Scientist: The target is a PPM-type phosphatase domain-containing protein from Actinomycetes.

Target sequence: MEALPGNLAGDVADSLPGRSLKTRKAEGKKSAQRGRKDETFSRFKLKQLKQAAKHELDCLLNSTDRVREYLAQHRCTSLDRNLFAVGDGHGNAAVISVARVGFSQRSEAEGCQKVEEVQGSGDIKPLGAALLGLDGVKLSGHHFQSRVDGRAMVVAEAETAAGKLDSETLDALADVSVWFPKL

Starting minibinder: MSNYTDEEVDRAFDLFIEQAVFNGNYSGLTESEAARLFRLLIIFAFGTISDEERREMDALIDKFLAAQ

Folding the sequences together gives this model.
Amino acid sequence: MEALPGNLAGDVADSLPGRSLKTRKAEGKKSAQRGRKDETFSRFKLKQLKQAAKHELDCLLNSTDRVREYLAQHRCTSLDRNLFAVGDGHGNAAVISVARVGFSQRSEAEGCQKVEEVQGSGDIKPLGAALLGLDGVKLSGHHFQSRVDGRAMVVAEAETAAGKLDSETLDALADVSVWFPKL
Amino acid sequence: MSNYTDEEVDRAFDLFIEQAVFNGNYSGLTESEAARLFRLLIIFAFGTISDEERREMDALIDKFLAAQ
Repeated sequence: MEALPGNLAGDVADSLPGRSLKTRKAEGKKSAQRGRKDETFSRFKLKQLKQAAKHELDCLLNSTDRVREYLAQHRCTSLDRNLFAVGDGHGNAAVISVARVGFSQRSEAEGCQKVEEVQGSGDIKPLGAALLGLDGVKLSGHHFQSRVDGRAMVVAEAETAAGKLDSETLDALADVSVWFPKL
Repeated sequence: MSNYTDEEVDRAFDLFIEQAVFNGNYSGLTESEAARLFRLLIIFAFGTISDEERREMDALIDKFLAAQ
């Protein structure tokens, strides 16, 4: 596709909200697939300020409701949880939770995803969600994405931690962050 | 009494994550104090913490570290 007169990339792309967000999500997904955390968040004018990561094997203790029931019958082989704090330097910030649940078979990951997709069925507990919730930051599932990656089920959730971020940005953060490889 | 450098706050944040967030060990903090400290540490990481918030954070870090 040839460039439009007047250099499309700077002015027109920024003035077309739907196109700008679509482009940023596509580029963010590519950056996330390559494990480039700073590049991924910069697509949304956000900088990674802190990351907490925990690897463990006990998926039952870190799951709820029907997701927990599923994991009791289909034992995970690993649980990797990351919590990212990202901000714009102007008082606006989000936390992003990414949980990766490994299984012996892809079909078990697919089954886990189907349970996760049912509203109110349960979740993998995000790192720090209990403490964040006590101070008013709820990882409530409103900005949520999942995917199956090989034999793993991956869940990403985003929520405003300070200031204001629009719903579309939070959705986009979940949509791209679900593509991070095992970190 | 509590005058932590930014680097010291970052190290306290790492320790808080390990003990409080991962393991539920709030040391000398109440649950409410631990939740408040977590939120303030996140605000600090953004570079947007107010002077009043910074003083509150430093005092909670003090209390958290004193019980180690």

Colleague: All structures and binding outcomes here are computed predictions, not measurements.

Scientist: What does aspartate in place of Phe38 do in the binder's second helix?

Colleague: Predicted affinity decreases sharply. The ring rests against the target's Leu131 and Leu132, whereas the variant has no reliable placement. A charge probably suits that hydrophobic patch poorly.

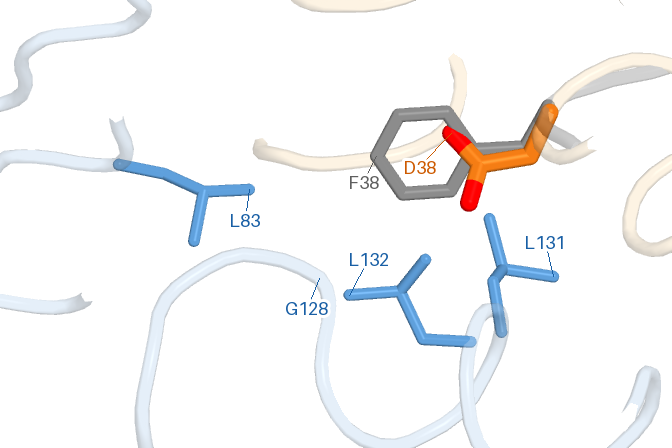
Aspartate (orange) in place of Phe38 (gray), overlaid on the parent's pose, with target Leu83, Gly128, Leu131 and Leu132 in blue. Only one of the repeated predictions is pictured each time, with dashes for its possible hydrogen bonds; the discussion ignores those that don't recur across predictions.

Scientist: And serine in place of Phe13, in the first helix?

Colleague: Predicted affinity is about the same. Serine only grazes target Lys50, where the ring packed, while binder Ala45 gains contact with target Leu49. This ring seems dispensable.

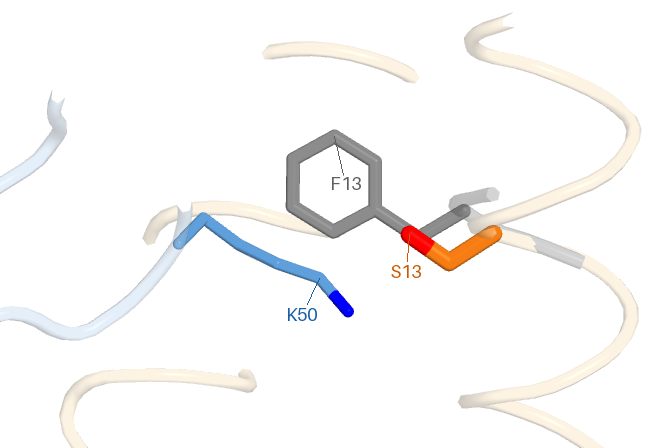
Serine in place of Phe13, with target Lys50.

Scientist: What about methionine in place of Val21, further along?

Colleague: The modelled interaction holds steady. Valine skims target Leu127, Gly128 and Leu131; methionine sits more snugly against the first two, without evident benefit.

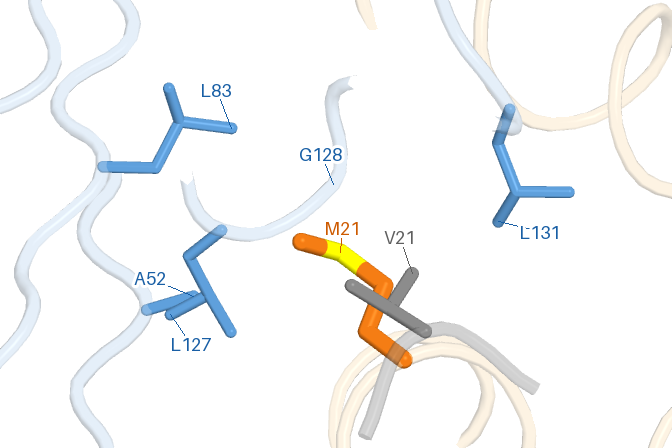
Methionine in place of Val21, with target Leu127, Gly128 and Leu131.

Scientist: Glutamine in place of Asn23, in the same helix?

Colleague: Predicted binding is essentially unchanged. Asparagine only brushes target Lys54 and glutamine finds no lasting partner, so there seems little to lose.

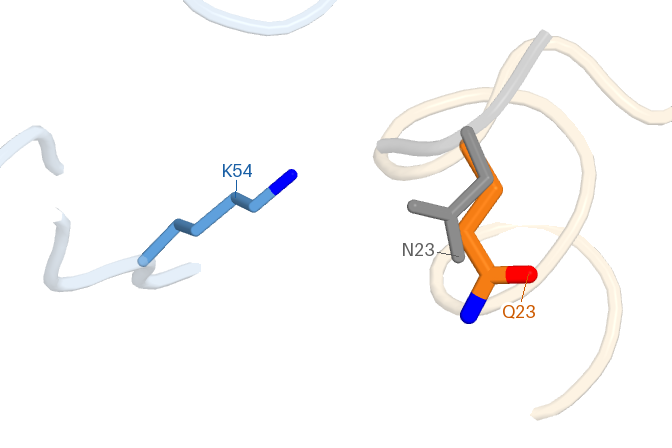
Glutamine in place of Asn23, with target Lys54.

Scientist: How does asparagine in place of Phe38 fare?

Colleague: It is predicted to weaken binding greatly. Without the ring on target Leu131 and Leu132, no dependable pose emerges. Asparagine is neutral, so lost hydrophobic bulk probably explains both variants here better than charge does.

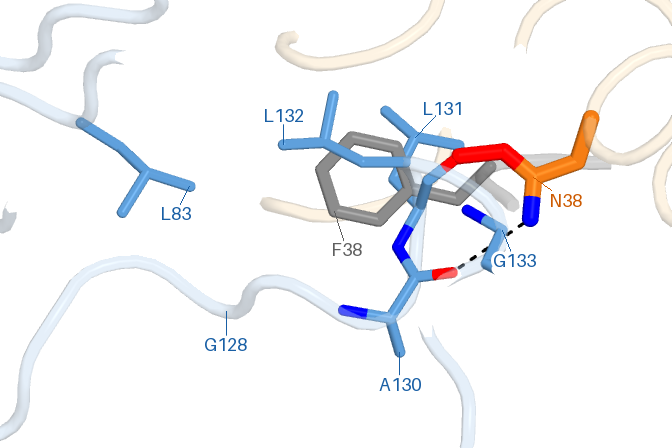
Asparagine in place of Phe38, with target Leu131 and Leu132.

Scientist: And arginine in place of Glu31, in the second helix?

Colleague: Predicted affinity increases, and this becomes the parent sequence. Glutamate packs against target Leu134, while arginine only skims Leu131 and Leu134, so local contacts don't explain it. Elsewhere, binder Val21 and Ala35 gain packing on target Leu127 and Asp135 respectively, and binder Asn23 hydrogen-bonds to target Lys54, though binder Ile17 leaves target Ala52.

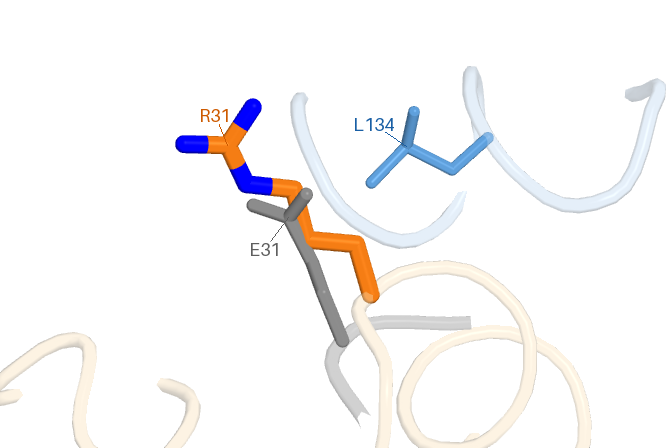
Arginine in place of Glu31, with target Leu134.

Scientist: What follows from glutamate in place of Ala34, one turn along?

Colleague: The modelled interaction gets much weaker. Alanine lightly touches target Leu131; with glutamate, the binder cannot be placed confidently. A longer, charged side chain probably fits badly beside that leucine.

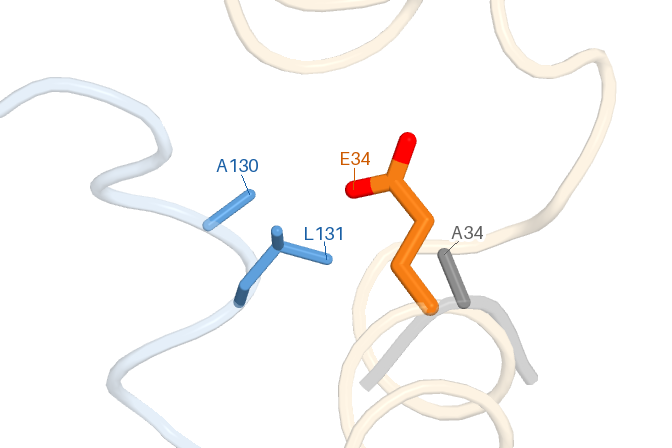
Glutamate in place of Ala34, with target Ala130 and Leu131.

Scientist: Valine in place of Arg39, also in the second helix?

Colleague: Predicted affinity decreases. Arginine lies against target Asp135 and Val137 and hydrogen-bonds to the backbone of Ala161. Valine keeps only the Asp135 packing, presumably lacking the reach and the hydrogen-bond donors for more.

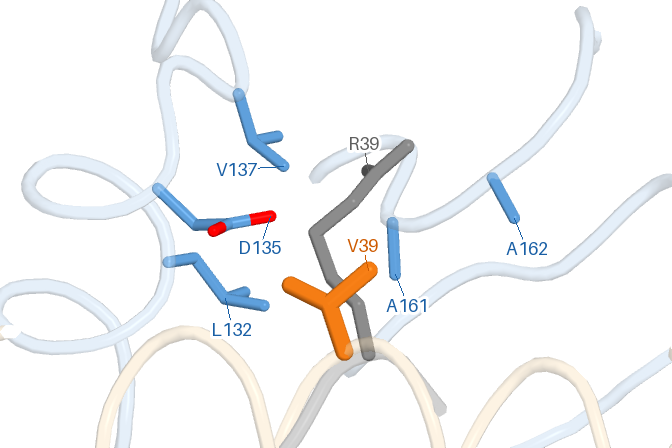
Valine in place of Arg39, with target Asp135, Val137 and Ala161.

Scientist: What about glutamate in place of Asp14, in the first helix?

Colleague: That is predicted to weaken binding. The salt bridge to target Lys50 dwindles to a glancing contact, suggesting that length matters as well as charge. Binder Arg36 also loses its salt bridge to target Asp135, and binder Ala45 and Phe46 lose some packing, although binder Arg39 gains a hydrogen bond to the backbone of target Leu132.

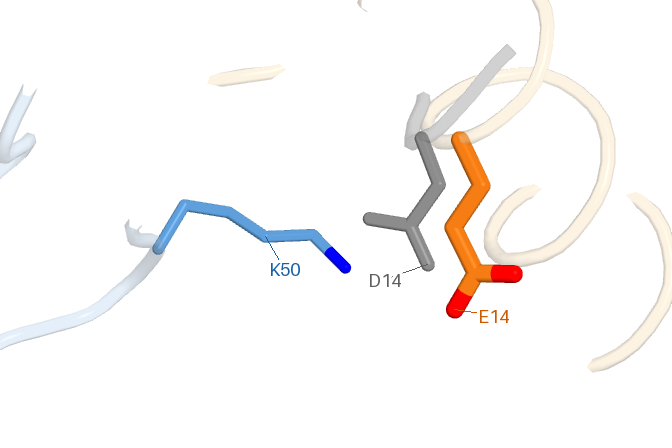
Glutamate in place of Asp14, with target Lys50.

Scientist: And tyrosine in place of Phe46, late in the second helix?

Colleague: Predicted affinity stays about level, so the parent sequence stands. Phenylalanine contacts target Leu49, Val86, Gly87 and Ala93. Tyrosine keeps Leu49 and Gly87 and hydrogen-bonds to the target's loop backbone at Asp88, Gly89 and His90. Binder Glu18 and Phe22 also engage target Lys54 and Arg81 respectively, yet these additions bring no net gain.

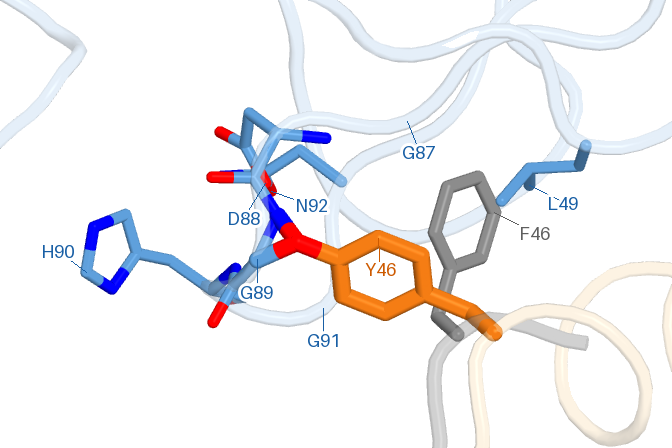
Tyrosine in place of Phe46, with target Leu49 and Gly87 through Asn92.

Scientist: What does valine in place of Asp10 do, in the first helix?

Colleague: There is a large decrease in predicted affinity. Aspartate holds target Lys50 through a salt bridge and a backbone hydrogen bond, while valine makes no stable contact. Other contacts shift both ways, but the lost charge pair is the likeliest cause.

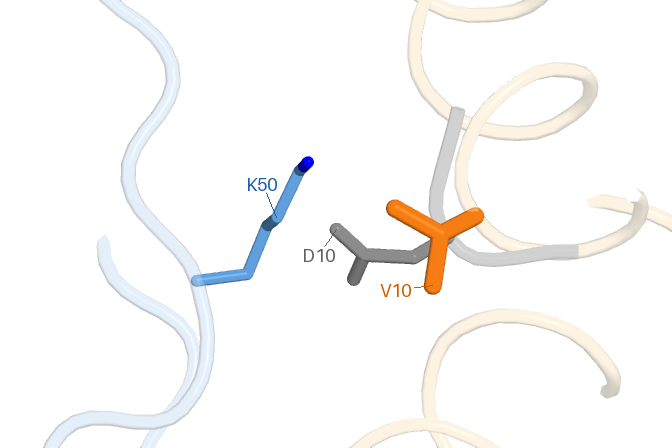
Valine in place of Asp10, with target Lys50.

Scientist: Asparagine in place of Arg39?

Colleague: The modelled interaction gets far weaker. Arginine's contacts with target Asp135, Val137 and Ala161 give way to an uncertain pose. Taken with valine, this suggests the position needs length and positive charge, and polarity alone won't do.

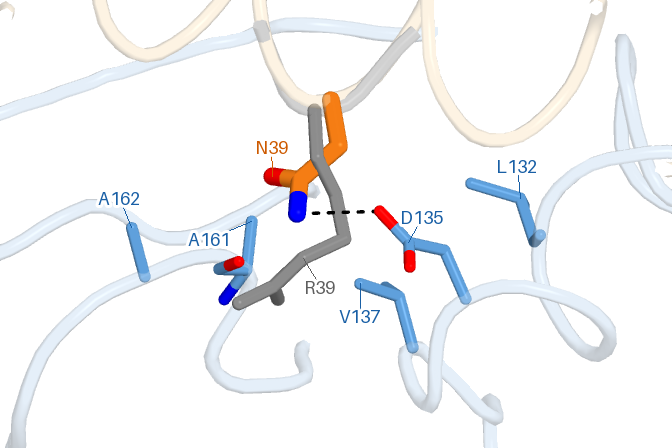
Asparagine in place of Arg39, with target Asp135, Val137 and Ala161.

Scientist: How about tryptophan in place of Asp14?

Colleague: Predicted affinity decreases. Tryptophan lies against target Lys50 and Gln51 but cannot form the salt bridge, and binder Ala45 loses target Leu49. As with glutamate, the missing bridge probably matters.

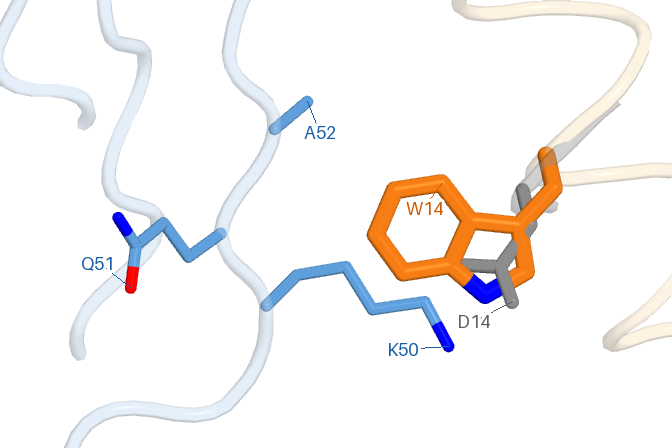
Tryptophan in place of Asp14, with target Lys50, Gln51 and Ala52.

Scientist: And aspartate in place of Asn23?

Colleague: This change is predicted to strengthen binding, and it joins Arg31 in the parent sequence. A hydrogen bond to target Lys54 becomes salt bridges with Lys54 and Arg81, apparently outweighing repulsion from the target's nearby Glu56. Neutral glutamine offered no such pairing. Binder Glu18 also pairs with Lys54 and the backbone of binder Phe22 bonds to Arg81, while some packing on target Leu127 and Leu49 is lost.

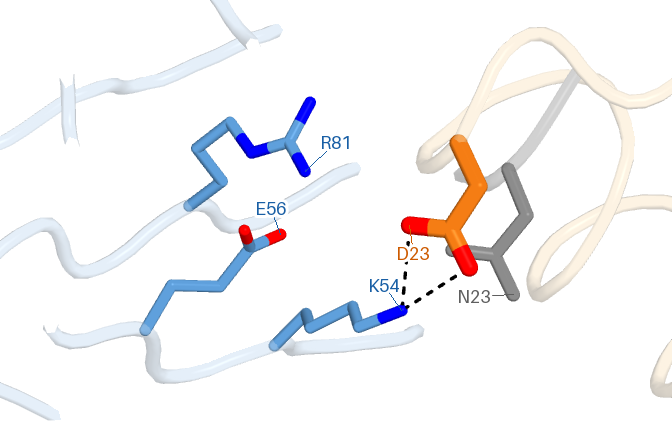
Aspartate in place of Asn23, with target Lys54, Glu56 and Arg81.

Scientist: What about aspartate in place of Phe46?

Colleague: The modelled interaction gets much stronger, and the change is kept. In the parent sequence, the ring touches target Leu49, Gly87, Gly91, Asn92, Ala93 and Ala162. Aspartate sits against Leu49 and Gly89 and hydrogen-bonds to the target backbone at Asp88, Gly89, His90 and Gly91. Tyrosine bonded to this loop without benefit, so the backbone amides probably favor a compact carboxylate, despite Asp88's like charge. Elsewhere, packing on target Leu127 returns and binder Thr48 meets target His90, while binder Glu18 and Phe22 give up their new bonds.

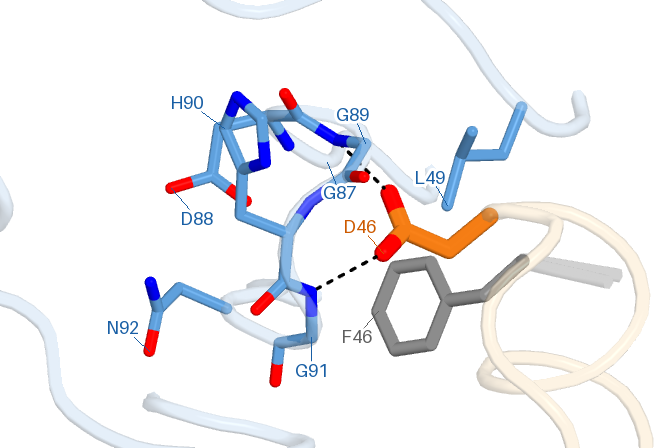
Aspartate in place of Phe46, with target Leu49 and Gly87 through Asn92.

Scientist: Which design comes out best overall?

Colleague: The one combining Asp23, Arg31 and Asp46. Its interface is confidently modelled, and its predicted affinity is far above the starting design's.

Its sequence: MSNYTDEEVDRAFDLFIEQAVFDGNYSGLTRSEAARLFRLLIIFADGTISDEERREMDALIDKFLAAQ

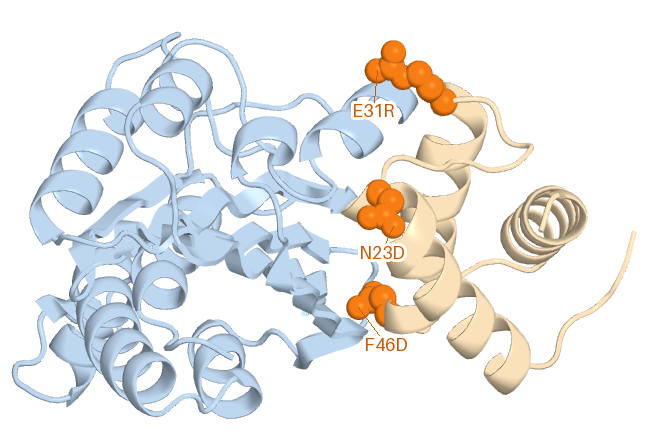
The final complex, with the target pale blue, the binder pale orange and the changed side chains as orange spheres.

Scientist: So what does this target want from a binder?

Colleague: The predictions favor a hydrophobic center flanked by well-placed charges. On the binder, that means Phe38 against target Leu131 and Leu132, with a small Ala34 alongside. Aspartates at 10 and 14 pair with target Lys50, another at 23 pairs with target Lys54, and one at 46 bonds to the target backbone from Asp88 to Gly91. Binder Arg39 reaches target Asp135 and Ala161, and arginine is preferred to glutamate at 31, for unclear reasons.

They disfavor small polar residues at 38, glutamate at 34, short neutral residues at 39, and disturbing either salt bridge to Lys50. Extra contact alone, as with methionine at 21 or tyrosine at 46, need not increase predicted affinity.